The target is the growth inhibitor PemK from Arcobacteraceae.

Target sequence: MNILQYNIYTFNSENSEEMIYAVVLSPNEMNEVLKTVIVAPLCNQCDITPTTFLIDDITRVRLDQITTIEKINVDNYIAKINDSQIQKIKNTLDEMLIK

Starting nanobody, numbered sequentially along the chain: QVQLVESGGGLVQAGASLRLSCAASGSPANLFFGYMGWYRQAPGKQRELVAAIRIAVGITNYADSVKGRFTISRDRAKNMVYLQMNSLKPEDTAVYYCNFLWKFNDDRYESWGQGTQVTVSS

Co-folded model of the target and the binder:
């Protein structure tokens, strides 16, 4: 499977209880070469904070929980986030990590 | 993709109860963003929403005409959605359809069951 930046995928968890839903943050150049991708997990009931915000009417992205997942654990493509959502992620990461 | 099978319809007297069931099969990955619900269509009328539930979190929505009488619920482990219909009225007579709706930004998928007849006699 070709794993693309700003797409949402399911990933198998090591504990095998539930699938991890996450948006891929790493650029496609890294995604093509490395064994891992960098992702931000999704949740439906976690608290809204400056680093955790809605991407639809219920679903939140958790930028404070960025993690690395092995590509072998990718399960299915789910969806693509839109430009507005991408820009909010970029602005938040810039404030969190760069500025 | 998602297949839906309804059951539980029938003929009942006004004031009675019925419980509709909808079994979903197909990719479980779609349930994270998915809604399941019940629509109904009486003869000569447009199909209308009765109740819907966001599968992942259990948030519900009801038509005004059924609030307090009907309850939607789900069993995530079995991919089932139920509609408990109490205090049935002749106006509730319709074909009831199970619906699955998944949408996220530009991605949309919708599936319908075959329908089950509910008839409420006065």
């Amino acid at each position: 499977m070709n794993i693309l930046q700003y797409n949402i995928y399911t990933f198998n968890s090591e504990n095998s209880e539930e699938m991890i839903y996450a948006v891929v943050l790493s650029p496609n150049e890294m995604n093509e070469v490395l064994k891992t991708v960098i992702v931000a997990p999704l949740c439906n009931q976690c608290d809204i904070t400056p680093t955790t915000f809605l991407i639809d009417d219920i679903t939140r992205v958790r930028l404070d929980q960025i993690t690395t997942i092995e590509k072998i654990n990718v399960d299915n493509y789910i969806a693509k986030i839109n430009d507005s959502q991408i820009q909010k992620i970029k602005n938040t990461l810039d404030e969190m990590l760069i500025k | 993709q998602v297949q839906l099978v309804e059951s539980g319809g029938g003929l009942v007297q006004a004031g009675a109860s019925l419980r509709l069931s909808c079994a979903a099969s197909g990719s479980p990955a779609n349930l994270f963003f998915g809604y399941m619900g019940w629509y109904r269509q009486a003869p000569g009328k447009q199909r209308e929403l009765v109740a819907a539930i966001r599968i992942a979190v259990g948030i519900t929505n009801y038509a005004d005409s059924v609030k307090g009488r009907f309850t939607i619920s789900r069993d995530r482990a079995k991919n089932m959605v139920y509609l408990q219909m109490n205090s049935l009225k002749p106006e509730d007579t319709a074909v009831y359809y199970c619906n699955f709706l998944w949408k996220f930004n530009d991605d949309r998928y919708e599936s319908w069951g075959q329908g089950t007849q509910v008839t409420v006699s006065s």

None of these binders has been made or tested, so structures and binding outcomes alike are predictions.

The first step pairs A56Q with V57K in CDR2, which presumably leaves the binder inferior to the starting design. Ala56 grazes the target's Asn44, while Val57 rests against its Asn44, Gln45 and Ile58. The variant has no reliable pose, perhaps because two long, polar side chains fit poorly here. Both are dropped.

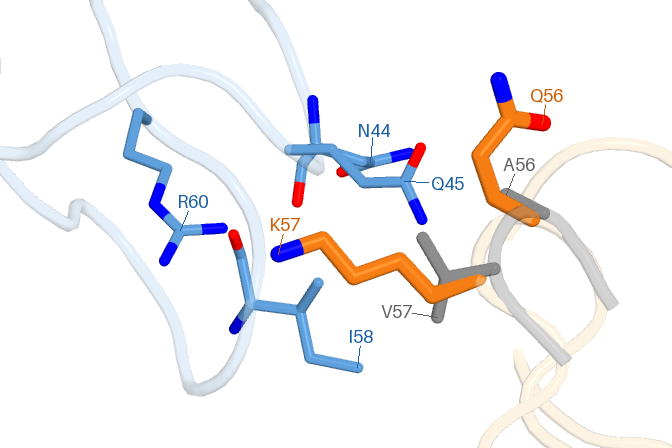
V57K and A56Q laid onto the earlier pose near target Asn44, Gln45 and Ile58, with old side chains gray, new ones orange and target residues blue. In every panel, a dashed line is a polar contact in that particular model; the discussion ignores those that don't recur across predictions.

The A29G, A56P, W102Y variant is predicted to bind worse, so we keep the starting design. Ala29 has no lasting contact, Ala56 has little, and Trp102 in CDR3 lies against the target's Ile78. No dependable pose emerges. Glycine and proline could disturb the loops, but we cannot separate their effects from the tyrosine's.

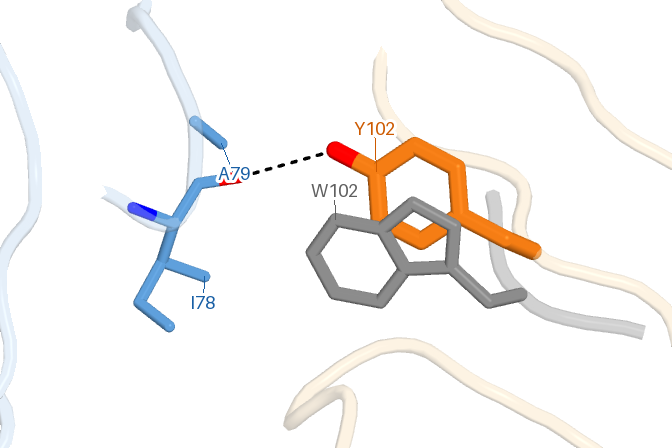
W102Y beside target Ile78 and Ala79.

With N30K in CDR1, the predicted verdict is improvement. Asn30 has no steady partner, whereas the longer lysine just reaches the target's Ile78, and neighbouring Ala29 now settles against target Asn76. The loop may simply sit better along this strand. This becomes the best design so far.

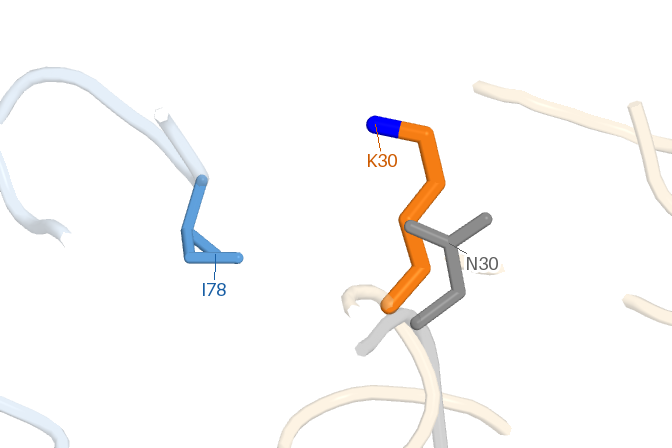
N30K beside target Ile78.

Combining A29S, V57A and W102F gives a better predicted binder, and all three are carried forward. Ser29 trades the packing on Asn76 for light contact with the target's Thr10, Tyr21, Asn76 and Ile78. Ala57 only brushes target Gln45 and Ile58, and Phe102 keeps target Ile78 but gives up Ala79. Elsewhere, binder Phe33 loses target Asp56, while binder Asp107 gains packing on Ala79 and a hydrogen bond to the backbone of target Lys80. Smaller side chains may let CDR3 settle, though no single mutation can take the credit.

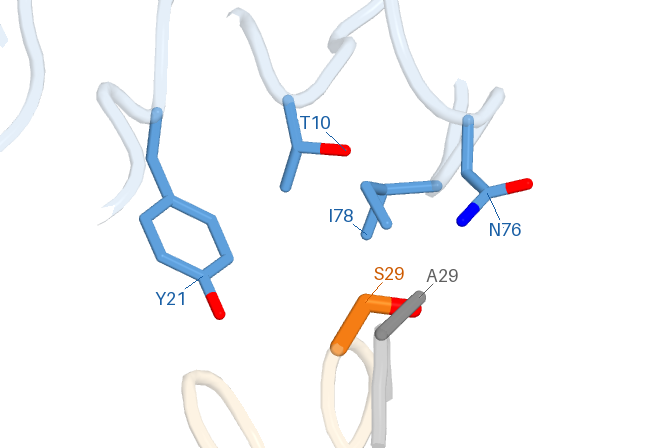
A29S among target Thr10, Tyr21, Asn76 and Ile78.

Y35L, R54M and D107R together presumably make the binder far inferior to the best design so far. Tyr35 hydrogen bonds to the target's Asp57, and Arg54 forms salt bridges with its Asp56 and Asp57 and a hydrogen bond to Thr59. Leucine and methionine can do none of this, and Arg107 reverses a charge beside target Lys80. The variant has no credible pose, plausibly for want of those polar anchors.

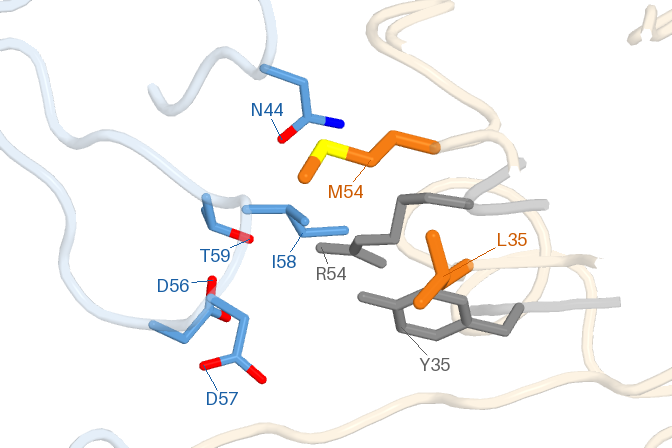
R54M and Y35L near target Asp56, Asp57, Ile58 and Thr59.

The S29D, Y35R, A57S variant is expected to bind far worse. It puts a charge where Ser29 skims the target's Tyr21 and Ile78, replaces Tyr35, and adds a hydroxyl near target Ile58. Arginine might seem a natural partner for target Asp57, yet no convincing pose forms, and the culprit is unclear.

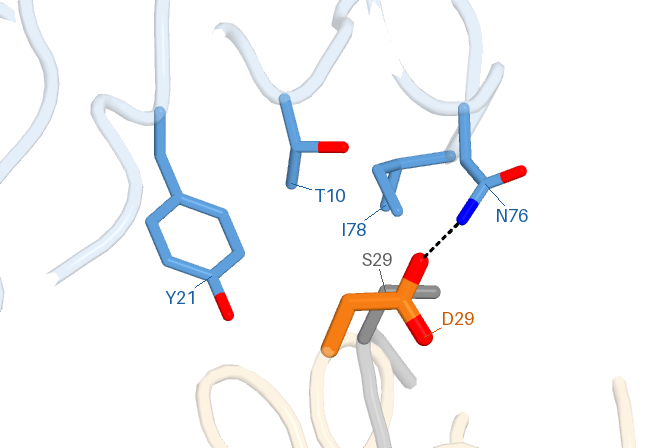
S29D among target Thr10, Tyr21, Asn76 and Ile78.

If F32M is introduced in CDR1, the predicted verdict is essentially no change. Methionine lies against the target's Tyr21, Leu42 and Asn44 just as phenylalanine does, suggesting that a hydrophobic side chain suffices without a ring. Phe32 stays for now.

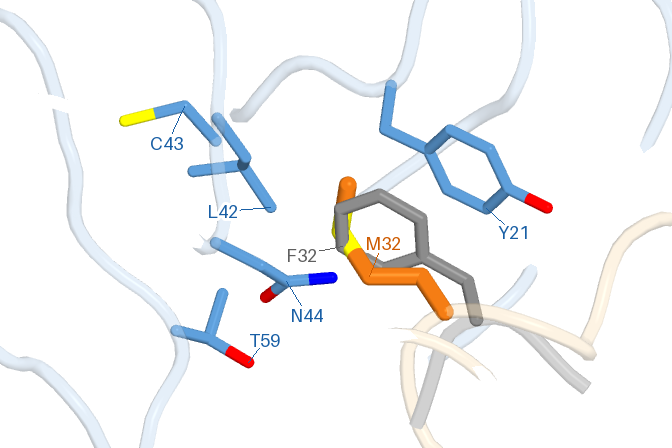
F32M against target Tyr21, Leu42 and Asn44.

F102Y, N105G and D107G, all in CDR3, give a far worse predicted binder. Asn105 hydrogen bonds to the target's Asn82, Gln85 and Lys80 backbone, which Asp107 also holds. Glycines remove those side chains and probably loosen the loop, while tyrosine adds a hydroxyl to the ring on target Ile78. The variant cannot be placed with confidence.

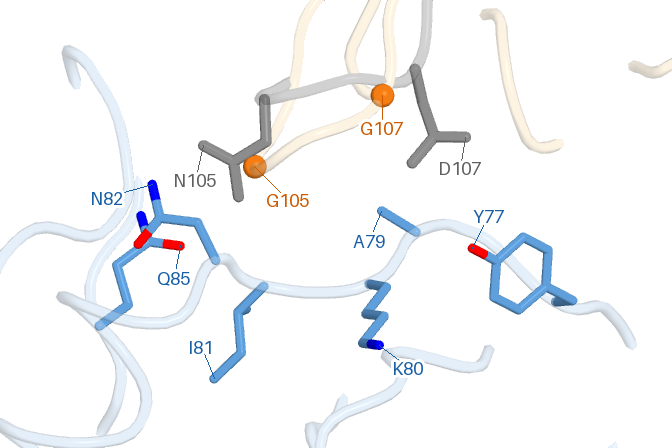
N105G and D107G near target Ala79, Lys80, Asn82 and Gln85.

Y35K, A56Y and I59T presumably make the binder inferior to the best design so far. Lys35 does not take over the bond to the target's Asp57, Thr59 gives up a light touch on target Ile58, and Tyr56 only grazes target Asn44 and Gln45. The backbone of binder Phe32 gains a hydrogen bond to Asn44, but Arg54 loses its links to target Asp56 and Thr59. A weaker hold on this acidic loop is a likely cause.

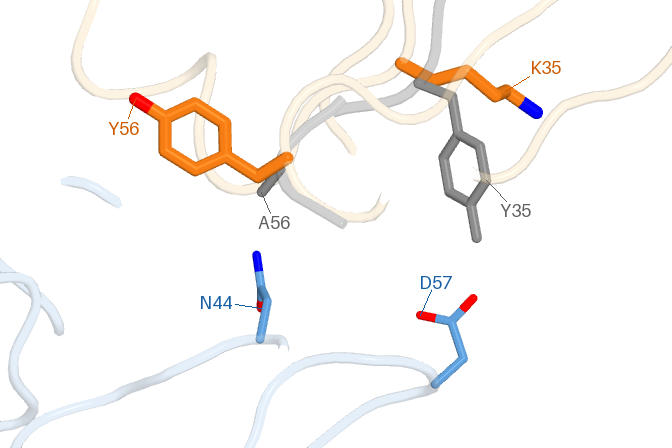
A56Y and Y35K near target Asn44 and Asp57.

The K30L, F32N, A56G variant is predicted to bind far worse and has no trustworthy pose. Lys30 and Ala56 make only glancing contacts, so suspicion falls on the small, polar Asn32, which replaces a ring lying on the target's Tyr21 and Leu42. That fits the tolerance for methionine, but remains an inference.

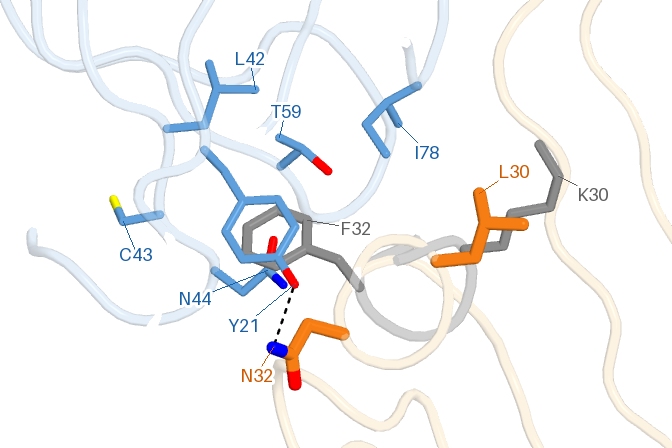
F32N and K30L near target Tyr21, Leu42, Asn44 and Ile78.

When P28T is introduced with F32M, the predicted verdict is improvement, and both are kept. Thr28 loses the proline's faint contact with the target's Tyr21, and Met32 now rests on Tyr21 alone. Binder Phe33 gains Tyr21 but loses target Ile8, and Arg54 loses its bond to target Thr59. Since F32M alone is neutral, P28T seems to make the difference, perhaps by freeing the CDR1 backbone; the contacts do not explain it.

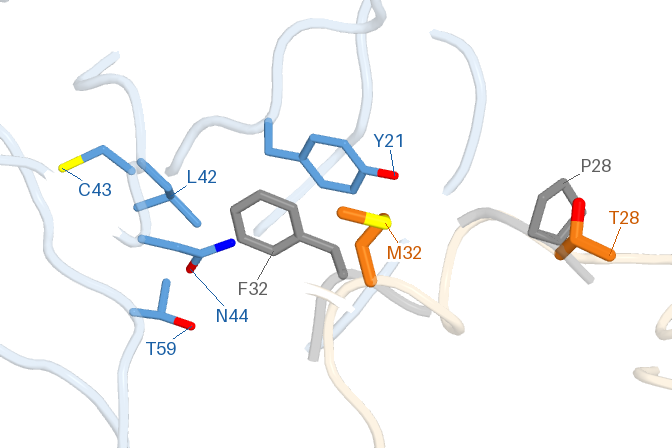
F32M and P28T near target Tyr21, Leu42 and Asn44.

F33K alone yields a far worse predicted binder. Phe33 covers the target's Tyr21, Leu42, Thr59 and Ile78, a largely nonpolar patch, and with lysine no reliable pose remains. Losing the ring and burying a charge there probably both cost something.

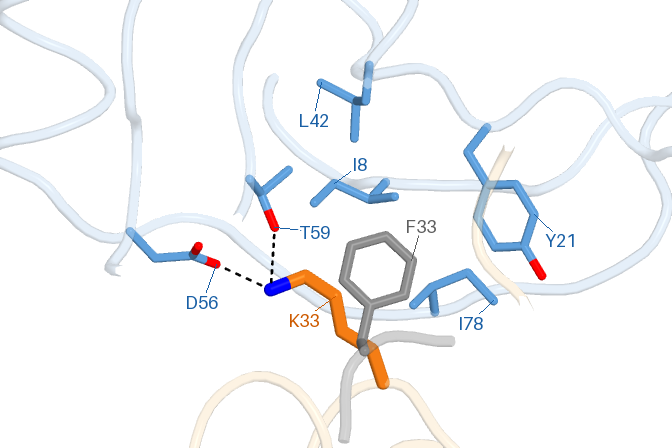
F33K among target Tyr21, Leu42, Thr59 and Ile78.

F33Y, F104W and N105D presumably leave the binder far inferior to the best design so far, and it adopts a different pose. Phe104 normally nestles among the target's Ile8, Ile55, Asp56, Ala79 and Ile81, but Trp104 lies over its Tyr21, Leu42, Cys43, Asn44 and Thr59. Asp105 swaps the asparagine's network for a bond to the backbone of target Asn44. Tyr33 hydrogen bonds to target Thr59 but leaves Leu42 and Ile78. Tryptophan may be too large for the original pocket, though the other mutations could also drive the move.

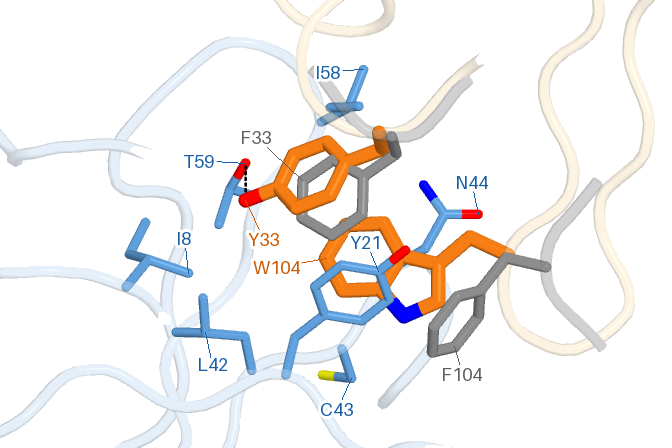
F104W and F33Y near target Tyr21, Leu42, Asn44 and Thr59, with the old binder laid onto the new pose.

The F102L, F104L variant is expected to bind far worse, and its placement is uncertain. Leucine keeps both positions hydrophobic, so it may be the size and flat shape of the rings that matter, on the target's Ile78, in the pocket by its Ile8 and Ile81, or both.

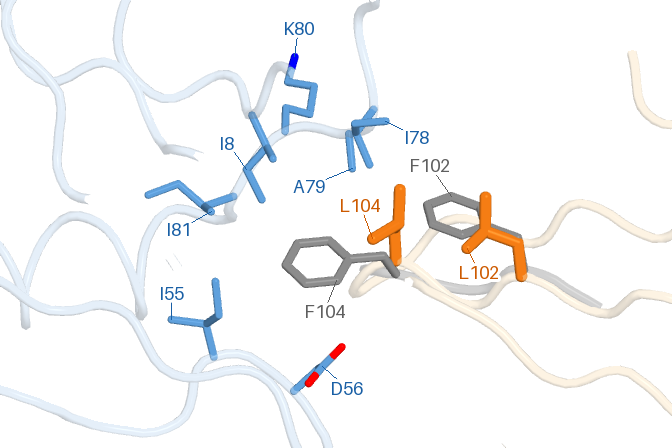
F104L and F102L laid onto the earlier pose near target Ile8, Ile55, Ile78 and Ile81.

With Y35V and F104V, the predicted verdict is severe impairment, again without a dependable pose. Val35 cannot make the tyrosine's hydrogen bond to the target's Asp57, and Val104 probably leaves much of the phenylalanine's pocket empty. Either loss could be responsible.

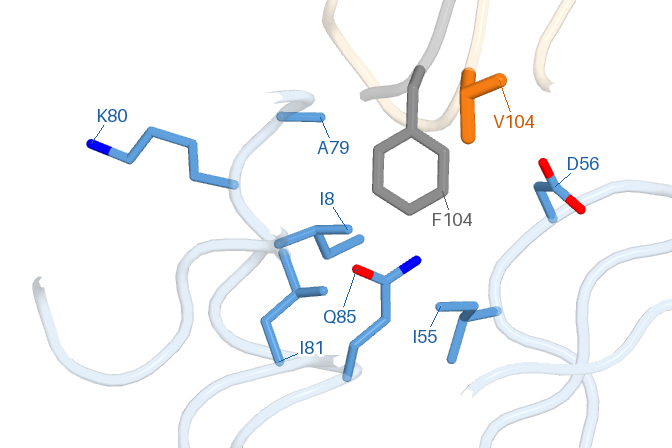
F104V laid onto the earlier pose among target Ile8, Ile55, Ala79 and Ile81.

L31I, I55T, A56G and D107E give a better predicted binder, and all are kept. Binder positions 31 and 55 have no steady contact before or after. Gly56 replaces the alanine's light touches with a backbone hydrogen bond to the target's Asn44, so glycine is evidently tolerated here. Glu107 retains the packing on target Ala79 and a hydrogen bond to target Tyr77 that Asp107 has by now acquired. It loses the Lys80 backbone but also lies against Tyr77. Either new contact might account for the gain.

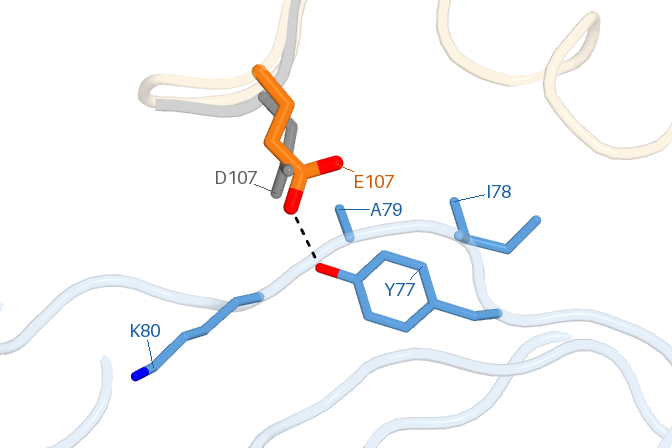
D107E beside target Tyr77, Ala79 and Lys80.

This is the best design overall, predicted to bind far better than the start, with moderate confidence in its interface.

Final sequence: QVQLVESGGGLVQAGASLRLSCAASGSTSKIMFGYMGWYRQAPGKQRELVAAIRTGAGITNYADSVKGRFTISRDRAKNMVYLQMNSLKPEDTAVYYCNFLFKFNDERYESWGQGTQVTVSS

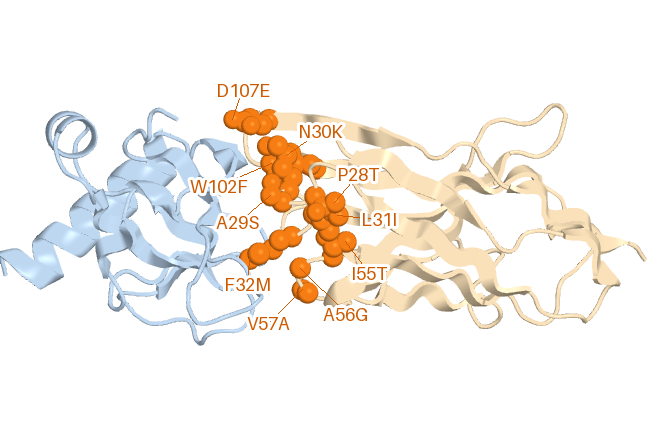
The final complex, with the target pale blue, the binder pale orange and side chains that differ from the start as orange spheres.

The predictions favor a hydrophobic core of binder Phe33 on the target's Tyr21, Leu42 and Ile78, Phe102 on Ile78, and Phe104 in the pocket lined by Ile8, Ile55, Ala79 and Ile81, with methionine or phenylalanine at 32. Around it, they favor Arg54 against target Asp56 and Asp57, Asn105 bonding to the target's Lys80 backbone, Asn82 and Gln85, and an acidic residue at 107 by target Tyr77. At the rim, they favor small residues at binder positions 29, 56 and 57, threonine at 28, and Lys30, which ends up bonding to the backbone of target Ile78.

The clearest thing to avoid is lysine at 33. Variants that change Phe104, put asparagine at 32, or remove Arg54 or Asn105 also fare badly in the predictions, though always alongside other mutations. With the same caveat, Tyr35 seems worth keeping, even though its bond to target Asp57 is not evident in the final model.